# Redesigning an antibody Fv against a Xanthomonadaceae DNA-binding protein

An isoleucine near the end of a helix marks the site examined here, on a DNA-binding protein from Xanthomonadaceae. Small alanines flank it, a glycine-threonine-threonine loop follows, and several arginines and lysines lie around it.

Target sequence: MQQPAPGLDLNRKVRAAFIAQGTTLKGWCRDNDIRFSNARECLIGSRNGPKSQALRARIIKASGMRAAA

Starting antibody Fv: VH: QVQLVQSGAEVKKPGSSVKVSCKASGGTSSIRIISWVRQAPGQGLEWMGWITLYNGKTNYAQKFQGRVIITADESSNTAYMELNSLKSEDTAVYYCAKNSLYDYSGGEFDVVFALDIWGQGTMVTVSS VL: DIVLTQTPLSLPVSLGDQASISCRSSQSDDYFEDDDNLHWYLQKPGQSPKLLIYKVSNRASGVPDRFSGSGSGTDFTLKISRVEAEDLGVYFCSQPGRYFRTTFGAGTKLELK

The predicted pose of the binder on its target:
Amino acid sequence: MQQPAPGLDLNRKVRAAFIAQGTTLKGWCRDNDIRFSNARECLIGSRNGPKSQALRARIIKASGMRAAA
Amino acid sequence: QVQLVQSGAEVKKPGSSVKVSCKASGGTSSIRIISWVRQAPGQGLEWMGWITLYNGKTNYAQKFQGRVIITADESSNTAYMELNSLKSEDTAVYYCAKNSLYDYSGGEFDVVFALDIWGQGTMVTVSS
Amino acid sequence: DIVLTQTPLSLPVSLGDQASISCRSSQSDDYFEDDDNLHWYLQKPGQSPKLLIYKVSNRASGVPDRFSGSGSGTDFTLKISRVEAEDLGVYFCSQPGRYFRTTFGAGTKLELK
Repeated sequence: MQQPAPGLDLNRKVRAAFIAQGTTLKGWCRDNDIRFSNARECLIGSRNGPKSQALRARIIKASGMRAAA
Repeated sequence: QVQLVQSGAEVKKPGSSVKVSCKASGGTSSIRIISWVRQAPGQGLEWMGWITLYNGKTNYAQKFQGRVIITADESSNTAYMELNSLKSEDTAVYYCAKNSLYDYSGGEFDVVFALDIWGQGTMVTVSS
Repeated sequence: DIVLTQTPLSLPVSLGDQASISCRSSQSDDYFEDDDNLHWYLQKPGQSPKLLIYKVSNRASGVPDRFSGSGSGTDFTLKISRVEAEDLGVYFCSQPGRYFRTTFGAGTKLELK
């Protein structure tokens, strides 16, 4: 299974996936004590260190978005 | 084009319950979230709650918490709203409505949480 | 939860008049990534409500351009440049809050003098 590449497309798909579950990325971040700017930067790829990669994976999983096959 | 078709009018006694159905039909089913909104005669609109058809998660207005149960059957694209312990003040038209996601530019979502398709309404009358 | 205050509650007009309806939100909640998720609905007599304007200023499909919306933050306005008979009815503003908990304004009845 290939991890989704960071970028604007991933950010939009993750945001849509949260909406489909009745929440938002920003709302999920608030509930999990994550700064929204950090979440956005890791999804877009402007931050891509080990902590950002871990956060990105956590966010994708929480969103229910499936990786491309 | 999506249509939301609701079950027929009901007359109920105080203390009883009512369950209204809302079936989505037509078009491609991209419906993810159904809201329930009621309107007492001559009054405004009152949001009751929503359900996501994706996983059955709900959220209820505080006024109805403990009295309303919203459920869904994803296989039939049908949502249900049950209101318990009816009082005369619950006499109203009950609407289901679809929440929307708009696609503006070739697969991009602009997130809009608006009620873009409404059912025809179900009159529920609570009287002795 | 958000409280939406509409003014006026009743707006008597003559056909051809301009009309302006105000909606004030109790808070500027930025739960959404895109701010200003404020919508307008029109309910004509005997009908279900219909979406008129979404996200402040975007007309829904089939809505004539005599309808326009504006505003930001907590203050929003719906304007009708020339009222026609088909525009009569009750206008509601609406805004989703945290966890999509939705609020409606009390409504503004647009009616003939």

Binder residues are labelled HC (heavy chain) or LC (light chain), and numbering runs sequentially along each chain rather than following an antibody scheme. All structures and binding effects here are computed, not measured in a laboratory.

At the outset, HC V111 and LC F100 meet the isoleucine, target I19. CDR-H2 lies along target A20 to G22, and CDR-L1 reaches target R15, T23 and T24. Each design is built on, and compared with, the best one so far, called the incumbent.

## LC F100R

The LC F100R design is set against the incumbent, and its predicted binding is inferior. The CDR-L3 phenylalanine rests against target I19, G22, T23 and T24, whereas the arginine variant yields no reliable complex. A charged group is probably ill suited to this uncharged patch. The starting design stays.

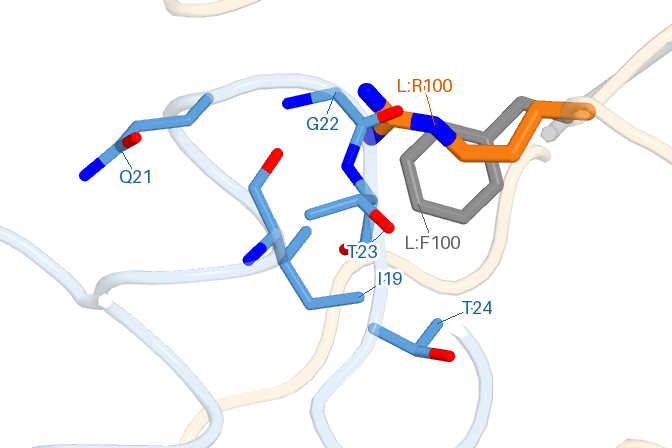
LC F100R, laid onto the earlier pose near target I19, G22, T23 and T24, with the old side chain gray, the new one orange and target residues blue. Only one of the repeated predictions is pictured each time, with dashes for its possible hydrogen bonds; the discussion ignores those that don't recur across predictions.

## HC F109R

The HC F109R design is predicted to bind about as strongly as the incumbent. In CDR-H3, phenylalanine touches target A16, while arginine finds no lasting partner. That contact seems to contribute little at this stage, and the change is not kept.

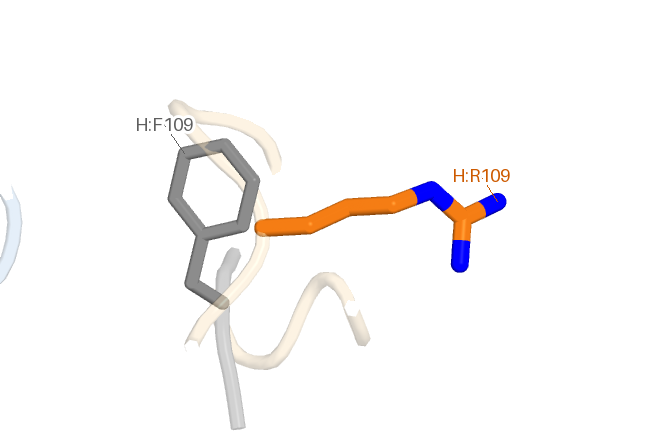
HC F109R, with the old binder laid onto the new pose and no target residue close enough to draw.

## HC L101V, LC F32E and LC F100Y

With HC L101V, LC F32E and LC F100Y, modelled binding is weaker than in the incumbent. Originally HC L101 grazes target I19, LC F32 leans on target T24, and LC F100 covers both. The variant cannot be placed with confidence. Shrinking one hydrophobic side chain and making two more polar may erode the packing, but the effects cannot be separated. None is retained.

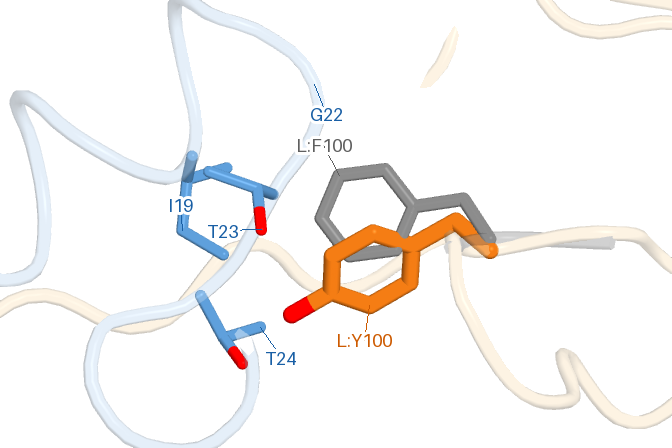
LC F100Y, laid onto the earlier pose beside target I19, G22, T23 and T24.

## LC F100L

On evaluation, LC F100L helps predicted binding. Leucine preserves the packing against target I19, G22 and T23, although it gives up T24 in this model. Elsewhere, HC I33 now meets target I19, and LC E33 gains a hydrogen bond to target N11. A smaller, still hydrophobic side chain plausibly lets both chains settle onto the helix. This design becomes the incumbent.

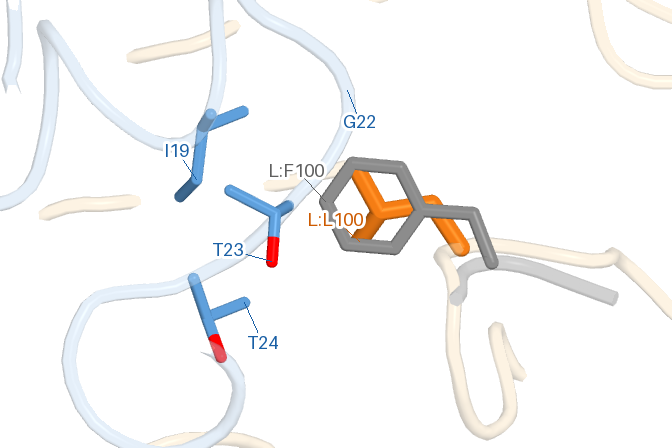
LC F100L with target I19, G22, T23 and T24.

## LC D34G

Set against the incumbent, LC D34G is computed to be the poorer binder. This CDR-L1 aspartate only brushes target R15, and glycine makes no stable contact. However, LC Y31 also loses its backbone hydrogen bond to target T24, and LC F32 its packing there. Glycine's flexibility may loosen the loop that positions them, so the aspartate stays.

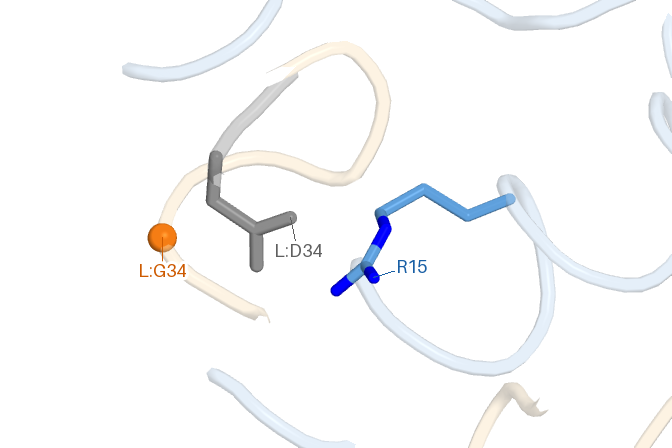
LC D34G beside target R15.

## LC Y31V

It seems from the prediction that LC Y31V binds less strongly than the incumbent. The CDR-L1 tyrosine hydrogen-bonds to target T23, makes a backbone hydrogen bond with T24, and lies against T24 and G27. Valine keeps only the T24 packing, and a backbone hydrogen bond between LC D30 and target R30 also disappears. Short and without a hydroxyl, valine probably cannot span this surface, and it is discarded.

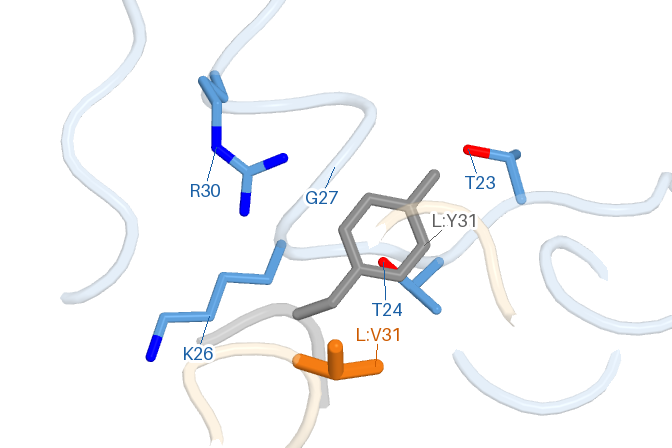
LC Y31V with target T23, T24, K26, G27 and R30.

## HC E108K, LC R98D and LC Y99E

In the design carrying HC E108K, LC R98D and LC Y99E, predicted binding is stronger than in the incumbent. Previously, CDR-L3 holds LC R98 near the like-charged target R30, while LC Y99 scarcely reaches target G22 and D31. Both new acids form salt bridges with R30, turning repulsion into attraction. HC K57 also engages target G22, although LC D30 and LC Y31 lose hydrogen bonds.

HC E108 has no stable contact in the incumbent, and its replacement puts a positive charge near target R12. The acidic pair is therefore the likelier source of the gain, though no design isolates it. All three changes are carried forward.

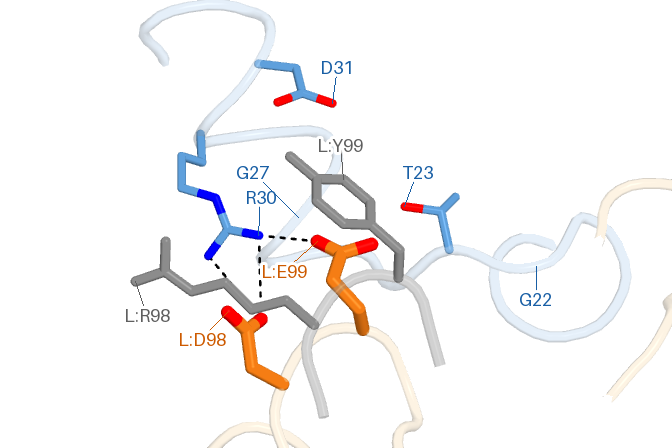
LC R98D and LC Y99E with target G22, R30 and D31.

## HC V111P

HC V111P neither helps nor hurts computed binding. In the incumbent this CDR-H3 valine lies against target R12 and R15, and proline, similarly compact and nonpolar, does the same. A salt bridge from LC D34 to target R15 is lost without evident cost. Valine is retained.

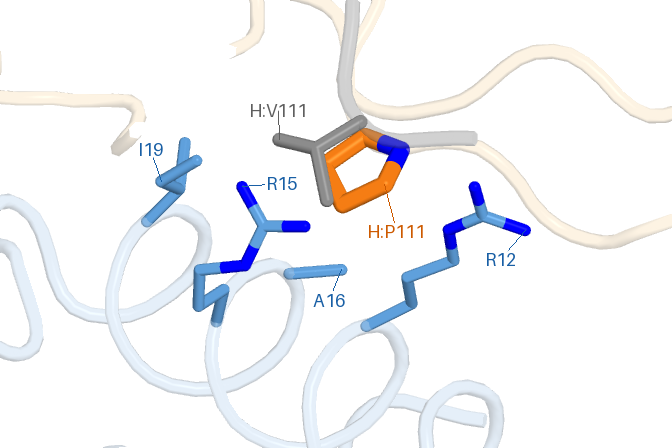
HC V111P with target R12, R15, A16 and I19.

## HC I33D, HC D110S and LC D98N

When HC I33D, HC D110S and LC D98N are set against the incumbent, predicted binding is far inferior. All three positions lose contact: HC 33 its packing on target I19, HC 110 a marginal touch on target R12, and LC 98 its salt bridge to target R30. The pose shifts, and CDR-H2 loses contacts along target A20 to G22. Adding charge beside the isoleucine and removing it near the arginines could both contribute. The incumbent stands.

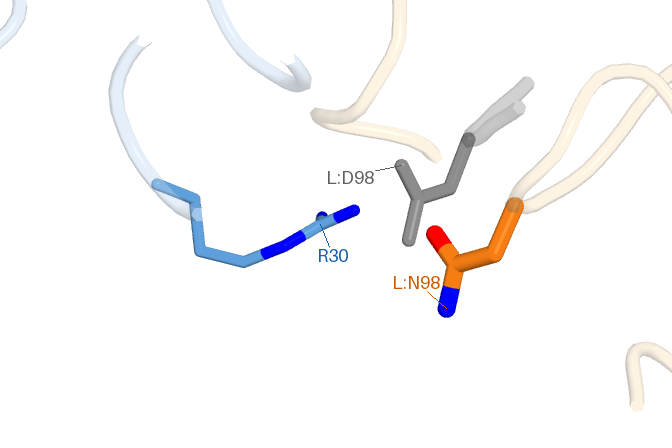
LC D98N beside target R30.

## HC T52N, HC Y54N and LC E33D

The design with HC T52N, HC Y54N and LC E33D is expected to bind far less strongly than the incumbent. HC N52 preserves the hydrogen bond to the backbone of target A20, but both CDR-H2 positions stop packing against target Q21. The shorter LC D33 holds target N11, R15 and R40, even forming a salt bridge with R40, yet no longer reaches F36. HC I33 and HC L101 also leave target I19. Lost packing apparently outweighs the polar gains, and the changes are dropped.

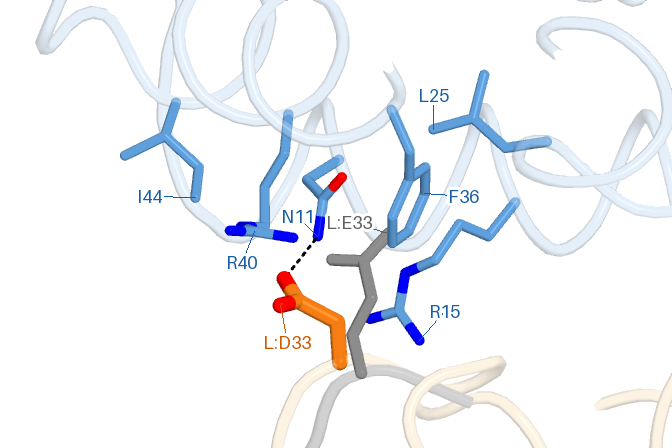
LC E33D with target N11, R15, F36 and R40.

## HC F109W, LC E99I and LC L100P

With HC F109W, LC E99I and LC L100P, the modelled association is far weaker than in the incumbent. HC F109 by now covers target R12, K13 and A16; tryptophan keeps the backbone hydrogen bond to R12 but packs only against K13. LC I99 cannot form the salt bridge to target R30, and LC P100 retains target T24 while losing I19 and G22. Charge pairing and hydrophobic contact suffer together, so no single change can be blamed. None is kept.

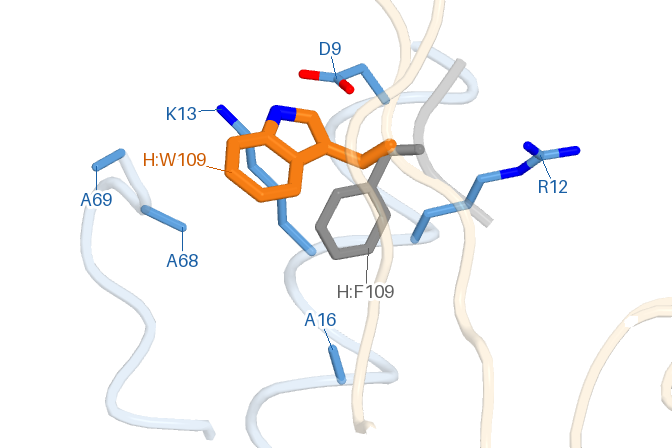
HC F109W with target D9, R12, K13 and A16.

## HC L53A

Evaluation of HC L53A finds predicted binding neither helped nor hurt. Neither side chain at this CDR-H2 position holds the target. Elsewhere, LC F32 gains a backbone hydrogen bond to target R15 and LC D35 a salt bridge to target R12, while HC T52 slips off target Q21. These shifts bring no net benefit, and leucine stays.

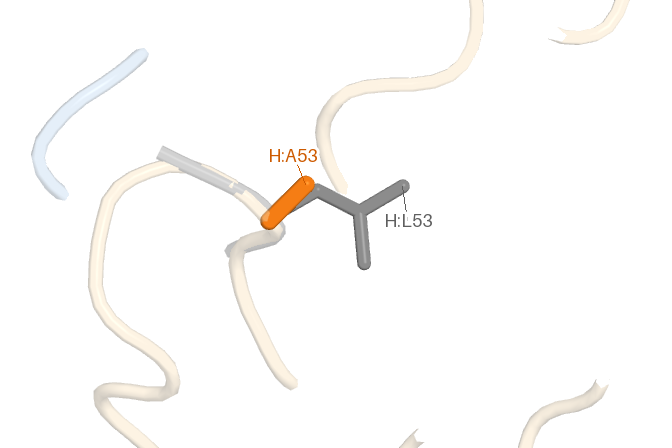
HC L53A, with no target residue near enough to draw.

## HC R32N, LC D34P and LC L100Y

Compared with the incumbent, the design combining HC R32N, LC D34P and LC L100Y has far inferior computed binding. HC 32 loses its packing on target A20, and LC 34 its salt bridges to target R12 and R15. LC Y100 touches target I19 and T24 but no longer G22, and CDR-H2 loses hydrogen bonds to the target backbone. Aromatic bulk and the missing acid are both plausible causes. The design is set aside.

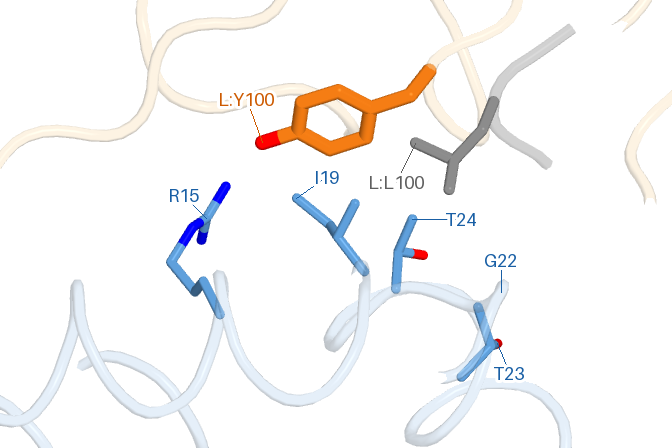
LC L100Y with target R15, I19, G22, T23 and T24.

## HC Y54F, HC K57W and LC L100F

The model suggests that the design with HC Y54F, HC K57W and LC L100F binds far less strongly than the incumbent. Beforehand, HC Y54 rests on target Q21, HC K57 hydrogen-bonds to the backbone of target G22, and LC L100 contacts target I19, G22 and T24. No dependable pose emerges afterwards, so crowding by two larger rings near G22 is only a conjecture. The incumbent is unchanged.

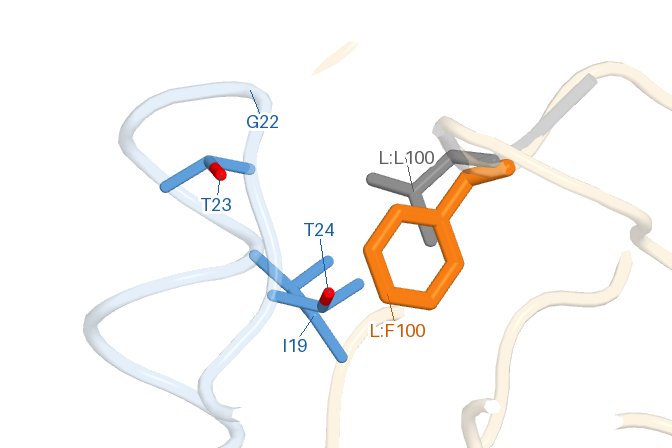
LC L100F, laid onto the earlier pose near target I19, G22, T23 and T24.

## HC I33Y, LC Y31W and LC E33L

In the design with HC I33Y, LC Y31W and LC E33L, predicted binding is weaker than in the incumbent. HC Y33 trades packing on target I19 for hydrogen bonds to the backbone of I19 and G22, plus contact with G22. LC W31 keeps target K26 and adds T24 and R15. LC L33 touches only target R12, abandoning the glutamate's contacts with N11, R15, F36 and R40. The new interactions seem not to compensate for the old, and the changes are not adopted.

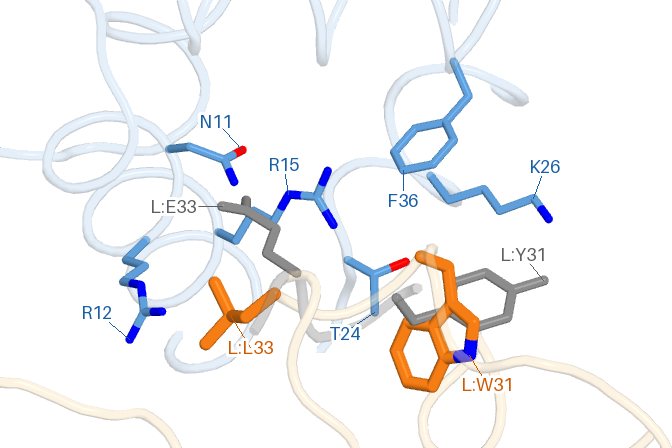
LC E33L and LC Y31W, with the old binder laid onto the new pose, near target N11, R12, R15, T24, K26 and F36.

## HC T52V, HC L101F and HC Y104V

Evaluated together, HC T52V, HC L101F and HC Y104V help predicted binding. In CDR-H3, HC F101 extends the leucine's coverage of target I19 and A20 to A16; the small alanines plausibly leave room for a ring to lie along the helix. HC V52 stays against target Q21 but lacks the hydroxyl that bonded to A20, and HC V104 gives up a faint contact with target K13.

Contacts from HC Y54 to target Q21 and LC L100 to target G22 also lapse, as does the backbone hydrogen bond from HC F109 to target R12. Broader helix packing may outweigh these losses, although the phenylalanine is never tested alone. This design becomes the incumbent.

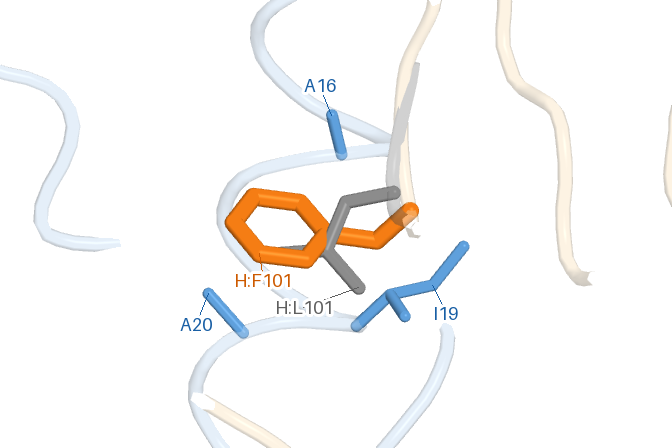
HC L101F with target A16, I19 and A20.

## LC L100F

The reversion LC L100F is set against the incumbent, and its predicted binding is far inferior. Leucine sits against target I19 and T24, whereas phenylalanine gives no trustworthy pose. The starting design accommodates this ring, so the remodelled interface appears less tolerant of its size or shape. Leucine is kept.

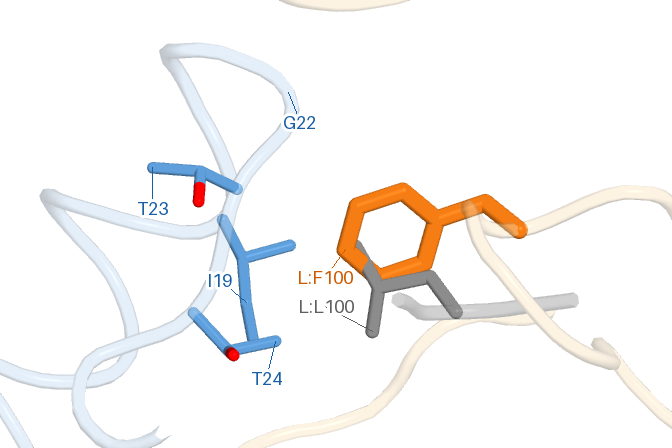
LC L100F with target I19, G22, T23 and T24.

## The resulting design

The best design overall carries HC T52V, L101F, Y104V and E108K with LC R98D, Y99E and F100L. It is predicted to bind far better than the start, and its interface is modelled with confidence.

Final sequence: VH: QVQLVQSGAEVKKPGSSVKVSCKASGGTSSIRIISWVRQAPGQGLEWMGWIVLYNGKTNYAQKFQGRVIITADESSNTAYMELNSLKSEDTAVYYCAKNSFYDVSGGKFDVVFALDIWGQGTMVTVSS VL: DIVLTQTPLSLPVSLGDQASISCRSSQSDDYFEDDDNLHWYLQKPGQSPKLLIYKVSNRASGVPDRFSGSGSGTDFTLKISRVEAEDLGVYFCSQPGDELRTTFGAGTKLELK

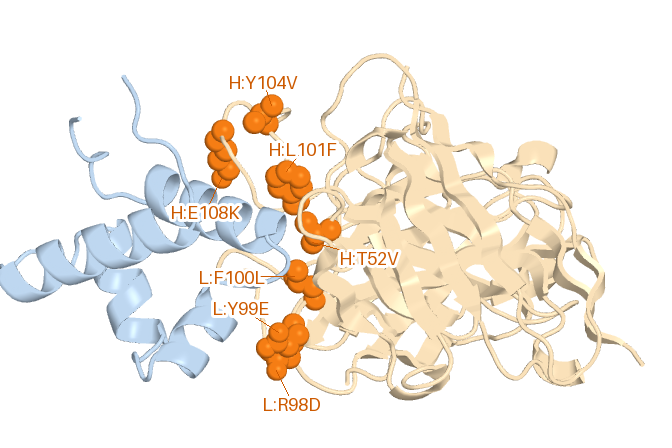
The whole final complex, with the target pale blue, the binder pale orange and side chains that differ from the start as orange spheres.

## What the target wants from a binder

The predictions favor a hydrophobic enclosure around target I19, built from HC I33, F101 and F113 with LC F32 and L100. The firmest evidence concerns LC 100, where leucine outperforms phenylalanine in two backgrounds. An aromatic ring appears better placed at HC 101, over target A16 and A20. Alongside, HC W50, V52, N55 and K57 hold target Q21 and G22 through packing and hydrogen bonds to the target backbone.

Around this core, the models favor acids facing arginines: LC D98 and E99 at target R30, LC E33 at target R40, and LC D34 at target R12. They also prefer tyrosine to valine at LC 31, while alanine at HC 53 and proline at HC 111 are tolerated.

The predictions argue against arginine or aromatic bulk at LC 100 and glycine at LC 34. Less certainly, because the evidence comes from combined changes, they disfavor polar replacements for HC I33, loss of the light-chain acids, and stripping CDR-H2 of its contacts with target Q21 and G22.